# Nanobody substitutions against cytochrome b

The target is cytochrome b from the Rhizobium/Agrobacterium group, possibly a single domain of it.

Target sequence: METVVYGFQISPDFDDEFVFAATQERCQEECVQHRNDILTSSDQYGAHNPLGAMAIYRFTLKSLSTNELLTVLNDEHLDLLKNAVVERKLVAVVAE

Starting nanobody, numbered sequentially along the chain: EVQLVESGGGLVQPGGSLRLSCAASGSISGLRAMAWYRQAPGKGRELVAGISRRGSIKYADSVKGRFTISRDNAKNTLYLQMNSLRPEDTAVYYCAFWILGPESRTLKVYWGQGTLVTVSS

Co-folded model of the target and the binder:
Amino acid sequence: METVVYGFQISPDFDDEFVFAATQERCQEECVQHRNDILTSSDQYGAHNPLGAMAIYRFTLKSLSTNELLTVLNDEHLDLLKNAVVERKLVAVVAE
Amino acid sequence: EVQLVESGGGLVQPGGSLRLSCAASGSISGLRAMAWYRQAPGKGRELVAGISRRGSIKYADSVKGRFTISRDNAKNTLYLQMNSLRPEDTAVYYCAFWILGPESRTLKVYWGQGTLVTVSS
Repeated sequence: METVVYGFQISPDFDDEFVFAATQERCQEECVQHRNDILTSSDQYGAHNPLGAMAIYRFTLKSLSTNELLTVLNDEHLDLLKNAVVERKLVAVVAE
Repeated sequence: EVQLVESGGGLVQPGGSLRLSCAASGSISGLRAMAWYRQAPGKGRELVAGISRRGSIKYADSVKGRFTISRDNAKNTLYLQMNSLRPEDTAVYYCAFWILGPESRTLKVYWGQGTLVTVSS
């Protein structure tokens, strides 16, 4: 059984860190909120130095075995969750 | 809340070295990524180096082979070892931490105050 979640890039500068949501709509809303936090937390961004685009991906995950779940629950690294991804599909880009 | 304190900037001759540190105050959970950015006078901000929660590292092309980013998870401290410094490395260097609040479930970025690095004869 496959599970679908949506993740937004936490910054244009990281391609392996996401914050996840259950729907694309909610994921995009949270991405917009975080972009606003970046833009208001520093005066470095503006028309002359725009914040780059941040991707929204649809992640399809395989079912985890009991051993895989225990590793995720007991490990501070999320490497097994990354390995559970069978497909990562770009579905939107947030630029503003 | 979380405050980032940078140190290690200064004046150095071309070919010299500096080591920047960025220490986070307080207890941190939910740390997702850390990075060094720089901004030279009259120029836009650029990524220098970043390290993700998973330990994946990225460098700007202009600093590869010369700069090394590292972290001390126990101290919530980010480092940048800068070797073979050039005049074009002159900039204010800022650290940034991305933190996902465990109760708020809100992702936030925190910036340091900046530390000036000047590379000049």

All structures and binding outcomes here were predicted by computation, and none was measured in an assay.

## 1. Gly50Leu, Ile51Val and Ser56Glu

These CDR2 substitutions left predicted affinity about the same, and the starting design remained the parent. Leu50 packed against target Asp13 and Phe14, while Val51, like isoleucine, only grazed Phe14. Glu56 hydrogen-bonded to the backbone of target Asp15 and Asp16, but put its negative charge beside theirs. Repulsion may have cancelled the benefit of the new contacts.

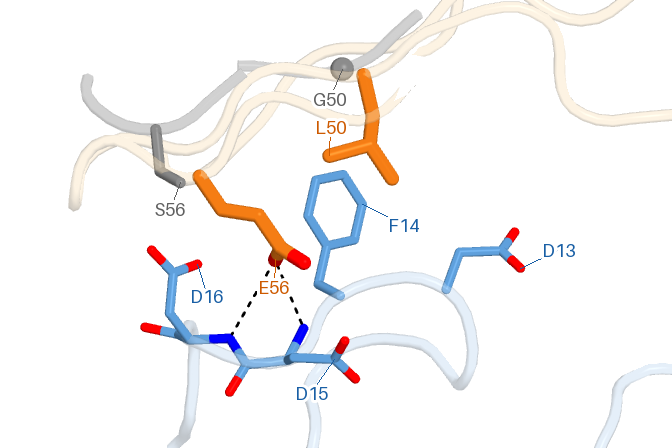
Ser56Glu and Gly50Leu near target Asp13, Phe14, Asp15 and Asp16, with old side chains gray, new ones orange and target residues blue. Each close-up shows one of several predicted models, with close polar atoms joined by dashes; the text goes by what most predictions agree on, which may be fewer bonds.

## 2. Ser56Pro and Trp98Gly

Predicted affinity fell with Ser56Pro and Trp98Gly. In CDR3, Trp98 had packed against target Ile10, Ser11 and Phe14 and hydrogen-bonded to His34 and the Ile10 backbone. Glycine kept none of this. Pro56 was as peripheral as serine, so the missing indole ring was the likelier cause.

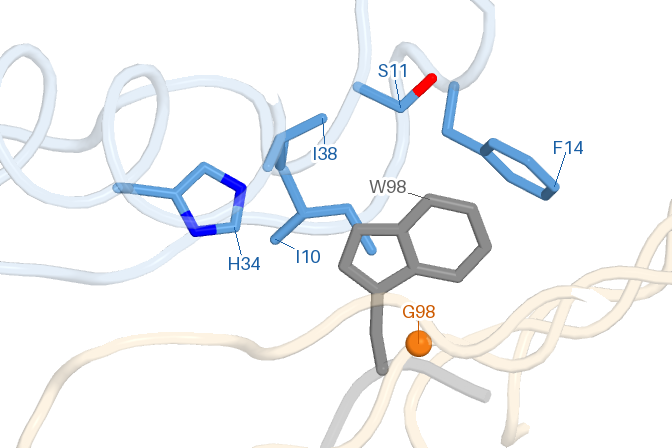
Trp98Gly with target Ile10, Ser11, Phe14, His34 and Ile38.

## 3. Ala35Ser and Arg53His

The mutant carrying Ala35Ser in CDR1 and Arg53His in CDR2 was less likely to bind, by the model. Polar Ser35 largely lost alanine's packing against target Phe14. His53 kept the backbone hydrogen bond to target Glu17 but, being shorter and mostly uncharged, gave up arginine's salt bridge and packing. Either loss could have mattered.

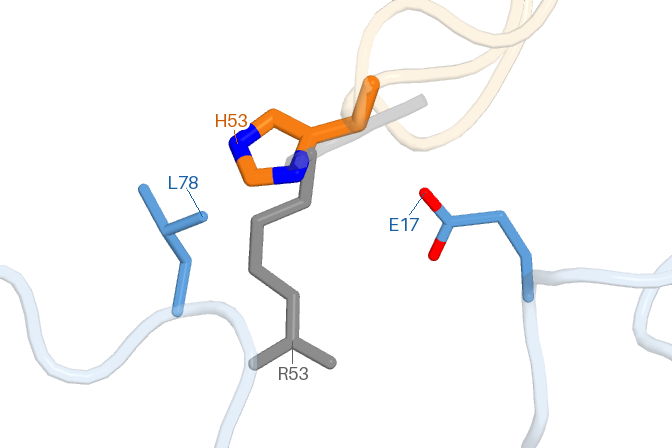
Arg53His near target Glu17 and Leu78.

## 4. Ser52Thr and Val109Leu

With Ser52Thr and Val109Leu, predicted affinity rose, and this mutant became the parent. Threonine kept serine's hydrogen bond to target Asp16 and, with its extra methyl group, extended the packing from Glu17 to Phe14 and Asp16. In CDR3, Leu109 still rested on target Ile38 but lost valine's contacts with Asp37. The contacts pointed toward threonine, although it was not tested alone.

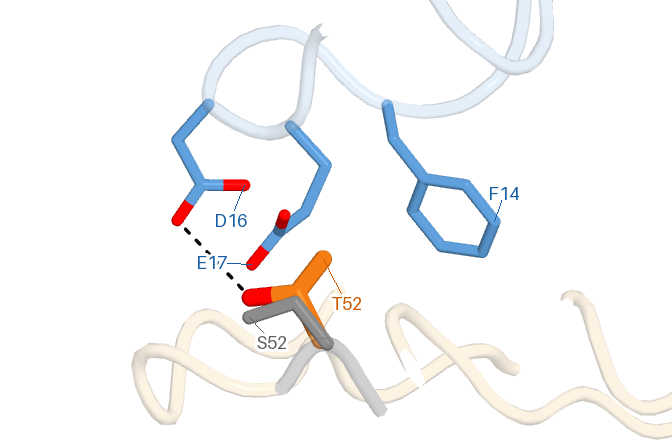
Ser52Thr against target Phe14, Asp16 and Glu17.

## 5. Trp98His and Leu107Met

Combining Trp98His and Leu107Met in CDR3 lowered predicted affinity. Histidine still packed on target Ile10, but lost the hydrogen bond to its backbone and the packing with Ser11 and Phe14. Met107 reproduced leucine's contacts apart from target Phe8. The smaller ring at 98 probably covered this largely nonpolar patch less well.

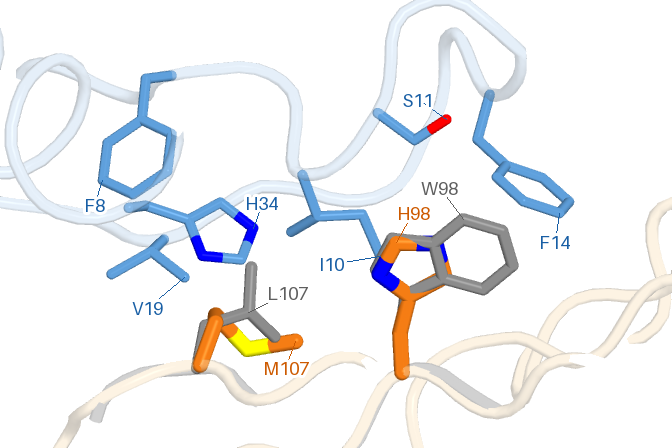
Leu107Met and Trp98His with target Phe8, Ile10, Ser11, Phe14, Val19 and His34.

## 6. Ser29Gly, Ala33Ile and Thr106Arg

Ser29Gly, Ala33Ile and Thr106Arg together made binding more likely, by the model, and were carried forward as the new parent. In CDR1, Ala33 had reached only target Phe14, whereas the larger isoleucine also packed against Ile10 and Glu17. Position 29 made no stable contact either way, and Arg106 in CDR3 merely brushed target Asp37. Better filling at 33 was a plausible explanation, though framework Gln39 also gained a hydrogen bond to target Asn49.

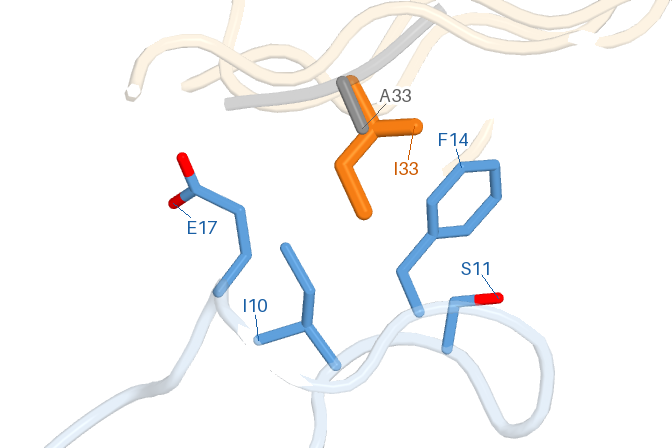
Ala33Ile among target Ile10, Ser11, Phe14 and Glu17.

## 7. Arg53Lys, Arg54Lys and Ser56Asp

Predicted affinity dropped when Arg53Lys, Arg54Lys and Ser56Asp were combined in CDR2. Lys53 lost the salt bridge to target Glu17. Lys54 kept the one to target Asp79, but lost arginine's contacts with Asp16 and Leu81 and lay near the positive Lys82. Asp56 paired with Lys82, yet replaced serine's hydrogen bond to Asp16 with a like-charge encounter. Keeping the positive charges was not enough to preserve this network.

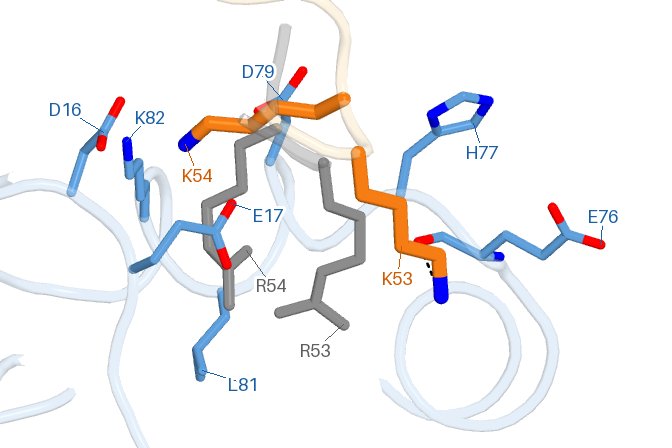
Arg54Lys and Arg53Lys near target Asp16, Glu17, Asp79, Leu81 and Lys82.

## 8. Arg53Ser, Arg54Gly and Trp98Asp

The model made the Arg53Ser, Arg54Gly and Trp98Asp mutant less likely to bind than the parent. Ser53 hydrogen-bonded to target Glu17 in place of the salt bridge, and Gly54 no longer reached Asp16, Asp79 or Leu81. The small, charged Asp98 hardly met target Ile10 and Ser11. With electrostatics and packing both reduced, no single substitution could be blamed.

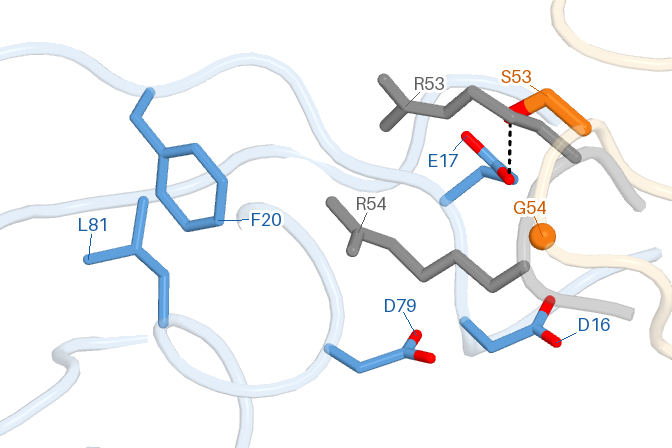
Arg54Gly and Arg53Ser near target Asp16, Glu17, Asp79 and Leu81.

## 9. Thr52Tyr and Leu107Arg

Thr52Tyr with Leu107Arg brought a fall in predicted affinity. Tyrosine packed against the same residues as threonine, but hydrogen-bonded to the target's Asp15 backbone instead of Asp16. Arg107 left leucine's site on target Ile10 and His34 for Ser41, perhaps because a charged group suited that site poorly. The binder's Gln39 and Arg45 also lost hydrogen bonds to target Asn49.

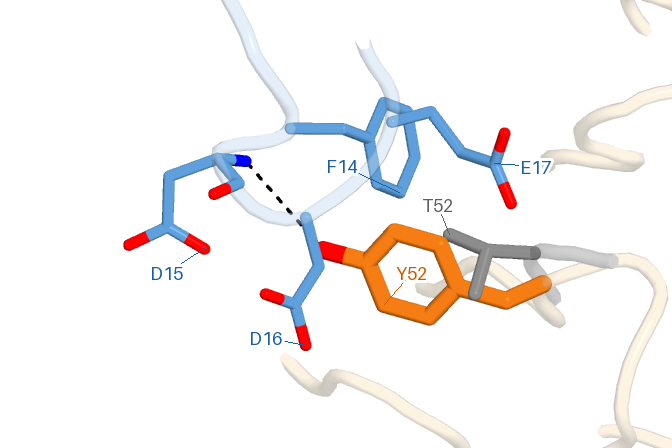
Thr52Tyr beside target Phe14, Asp15, Asp16 and Glu17.

## 10. Thr52Ser and Ser56Val

Predicted affinity was essentially unchanged by Thr52Ser and Ser56Val, so the parent was kept. Ser52 retained the hydrogen bond to target Asp16 but shed threonine's packing. Val56 made the opposite trade, packing against Asp16 where serine had hydrogen-bonded. The effects may have offset each other, or both may have been small.

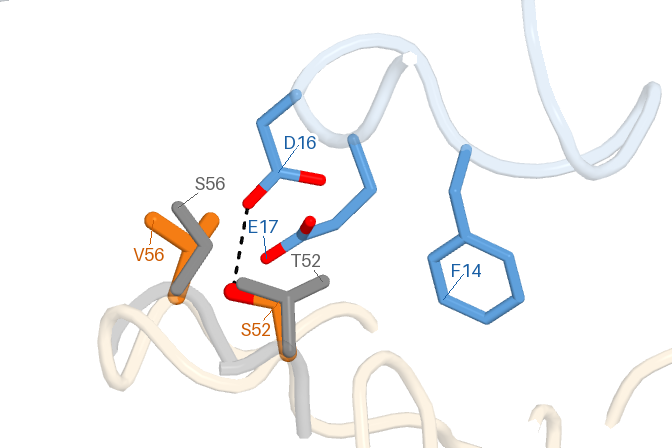
Thr52Ser and Ser56Val with target Phe14, Asp16 and Glu17.

## 11. Ala35Tyr, Thr52Ile and Ser56Gly

Ala35Tyr, Thr52Ile and Ser56Gly sent predicted affinity sharply down. Tyr35 still packed on target Phe14 and added a hydrogen bond to Ser11, but the nanobody shifted on the target, and framework Tyr37 lost its hydrogen bond to target Asp13. The bulky ring may not have fitted where alanine had sat. Neither Ile52 nor Gly56 had a hydroxyl to offer target Asp16.

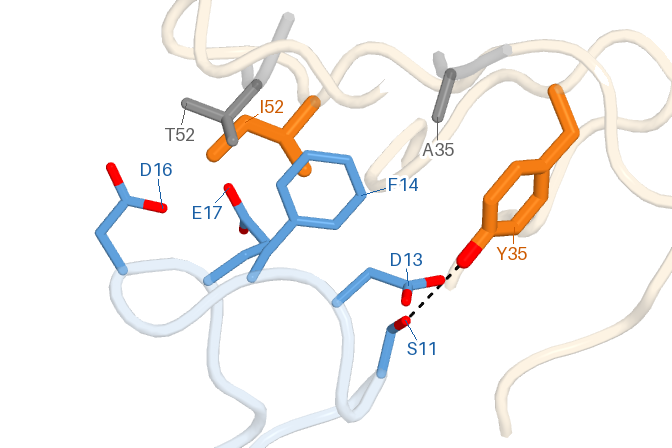
Thr52Ile and Ala35Tyr near target Ser11, Asp13, Phe14, Asp16 and Glu17.

## 12. Ser56Gly and Lys58Arg

The Ser56Gly and Lys58Arg mutant was about as likely to bind as the parent, by the model, and was not carried forward. In CDR2, Arg58 made the same hydrogen bond as lysine to the backbone of target Asp13. Glycine gave up serine's bond to target Asp16 at no evident cost, suggesting that it contributed little.

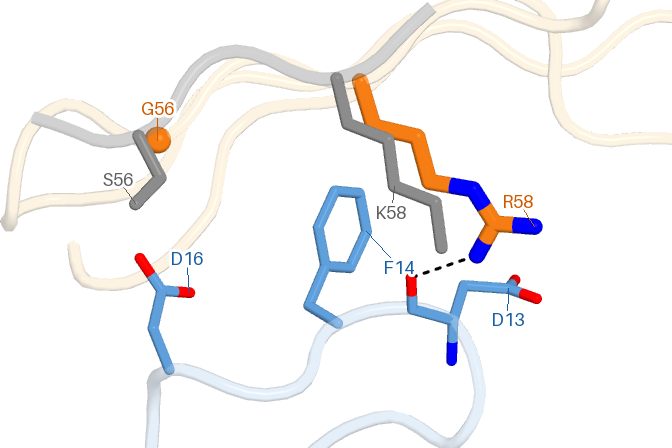
Lys58Arg and Ser56Gly near target Asp13, Phe14 and Asp16.

## 13. Ala35Leu and Arg106Thr

A large fall in predicted affinity followed Ala35Leu and Arg106Thr. Leucine packed on target Phe14 as alanine had, and the return to Thr106 removed only a glancing contact with target Asp37. However, framework Tyr37, Gln39 and Arg45 lost hydrogen bonds to target Asp13, Asn49 and Gln44, respectively. The resemblance to the Tyr35 mutant suggested that extra bulk at 35 disturbed the seating of the framework.

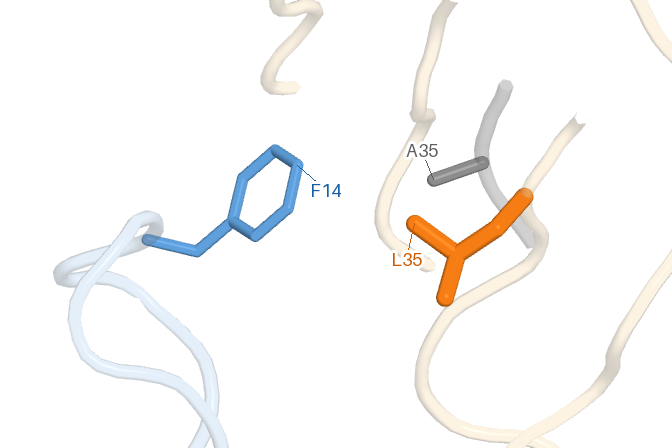
Ala35Leu against target Phe14.

## 14. Trp98Arg and Leu107Phe

With Trp98Arg and Leu107Phe, the nanobody was far less likely to bind, by the model. Arg98 kept tryptophan's contacts with target Ile10 and Ser11, and Phe107 added Val19 to leucine's Ile10 and His34. These local contacts did not explain the drop. Placing a charge against a nonpolar surface may have been costly, and framework contacts with target Gln44 and Asn49 were lost too.

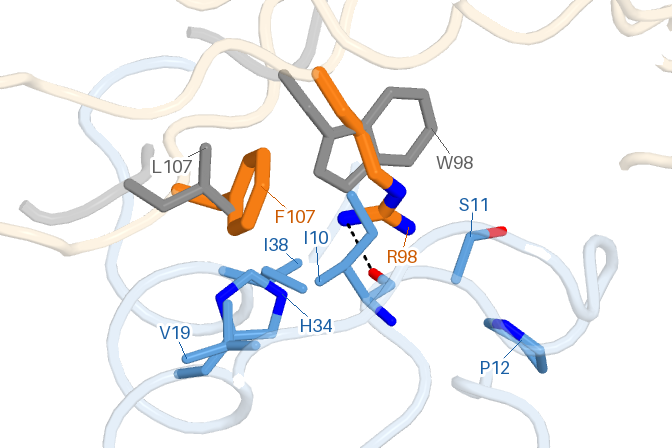
Trp98Arg and Leu107Phe with target Ile10, Ser11, Val19 and His34.

## 15. Thr52Tyr and Trp98Gln

Pairing Thr52Tyr with Trp98Gln cut predicted affinity steeply. Tyr52 again exchanged the hydrogen bond to target Asp16 for one to the Asp15 backbone. Gln98 preserved the packing and backbone bond at target Ile10 but lost Ser11. A flexible amide may have been a poor substitute for the broad indole, though tyrosine could have shared the blame.

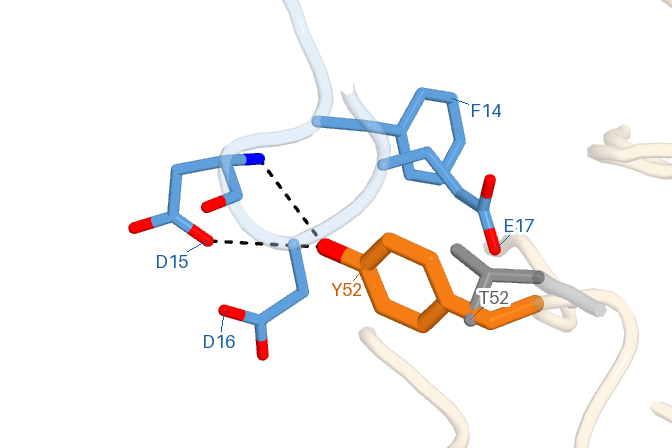
Thr52Tyr with target Phe14, Asp15, Asp16 and Glu17.

## 16. Ala35Gly, Thr52Tyr and Leu107Met

Predicted affinity fell markedly for Ala35Gly, Thr52Tyr and Leu107Met. Without alanine's methyl group, Gly35 lost target Phe14. Tyr52 hydrogen-bonded to target Asp15 rather than Asp16, and Met107 held Ile10 but not His34. The binder's Arg32 also lost its salt bridge to target Glu17, so the disruption extended beyond the substituted positions.

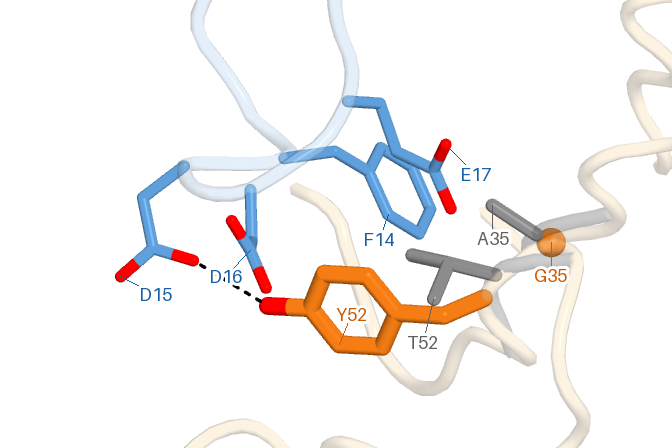
Thr52Tyr and Ala35Gly near target Phe14, Asp15, Asp16 and Glu17.

## 17. Arg54Gly and Ser56Ile

Arg54Gly and Ser56Ile made no appreciable difference to predicted affinity, and the parent stood. Yet glycine removed the salt bridge to target Asp79 and the contacts with Asp16 and Leu81, while Ile56 only swapped a hydrogen bond to Asp16 for packing. Either Arg54 contributed less than its contacts implied, or isoleucine compensated.

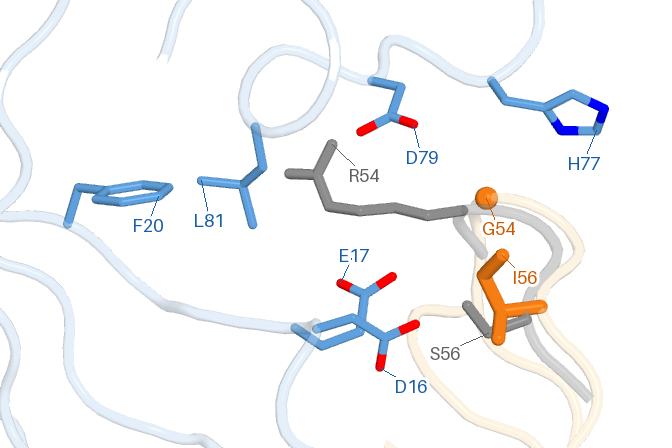
Arg54Gly and Ser56Ile near target Asp16, Glu17, Asp79 and Leu81.

## 18. Ile33Asn, Arg53His and Lys58Arg

Binding became much less likely, by the model, with Ile33Asn, Arg53His and Lys58Arg. Polar Asn33 kept target Ile10 but lost Phe14 and Glu17, and His53 lost all stable contact, including the Glu17 salt bridge. Arg58 gained a salt bridge to target Asp15 and packing on Phe14. Since Arg58 had been tolerated in mutant 12, positions 33 and 53 were the likelier causes.

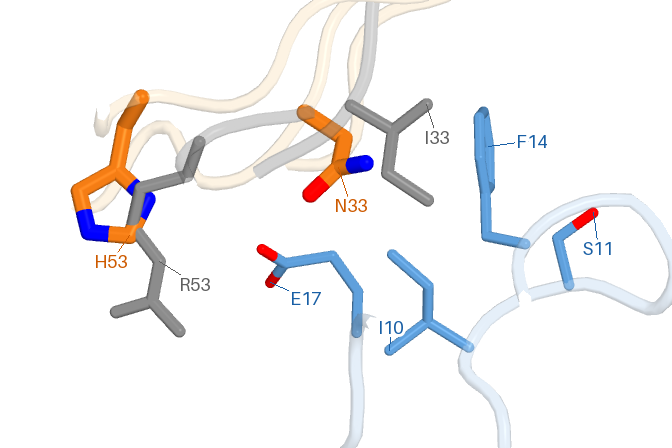
Ile33Asn and Arg53His with target Ile10, Ser11, Phe14 and Glu17.

## 19. Ser56Val and Leu107Val

Ser56Val and Leu107Val raised predicted affinity, and both were kept. Val56 packed on target Asp16 in place of serine's hydrogen bond. Val107 retained leucine's packing on target Ile10 and His34, and recovered the Val19 contact and the backbone hydrogen bond to His34 that earlier parents had made. Neighboring Arg106 formed a salt bridge with target Glu30. The shorter side chain may have let CDR3 settle closer, although Val56 could also have helped.

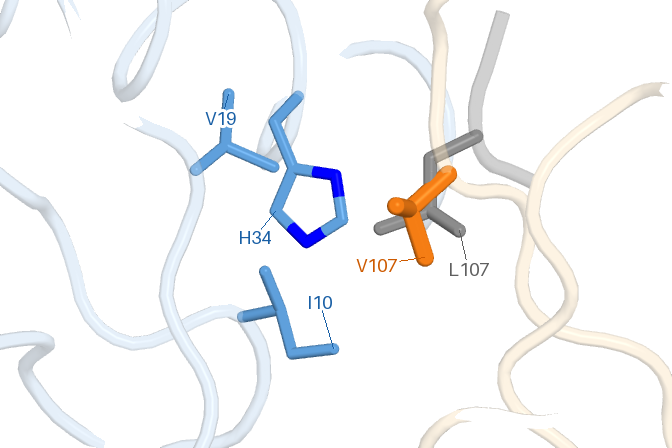
Leu107Val against target Ile10, Val19 and His34.

## What the target wants from a binder

Mutant 19 was the best design overall, with a confidently modelled interface and predicted affinity far above that of the start. It carried Ser29Gly, Ala33Ile, Ser52Thr, Ser56Val, Thr106Arg, Leu107Val and Val109Leu.

Final sequence: EVQLVESGGGLVQPGGSLRLSCAASGSIGGLRIMAWYRQAPGKGRELVAGITRRGVIKYADSVKGRFTISRDNAKNTLYLQMNSLRPEDTAVYYCAFWILGPESRRVKLYWGQGTLVTVSS

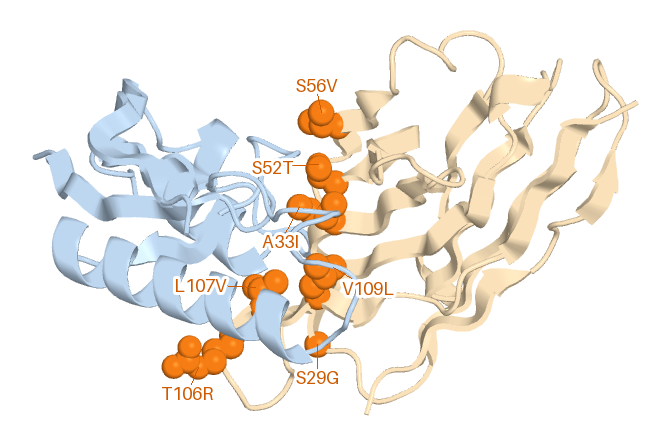
The final complex, with the target pale blue, the binder pale orange and side chains that differ from the start as orange spheres.

The predictions favored closely fitted nonpolar side chains around target Ile10 and Phe14: isoleucine at binder position 33, alanine at 35 and tryptophan at 98. Along the target's His34 and Ile38 helix, they favored valine at 107 and leucine at 109, with Arg106 reaching Glu30.

At the acidic loop containing target Asp16 and Glu17, they favored a small hydroxyl side chain at binder position 52 and arginine at 53, with Arg32 also pairing with Glu17. Positions 54, 56 and 58 appeared more forgiving. The binder's framework completed the interface, with Tyr37 and Leu47 on target Asp13, and Gln39, Arg45 and Trp111 along the loop from target Gln44 to Asn49.

The predictions argued against replacing the binder's Trp98, Arg53 or Ala35, and against tyrosine at 52, asparagine at 33 or arginine at 107. Because every mutant combined substitutions, these preferences are inferences, best supported where the same pattern recurred.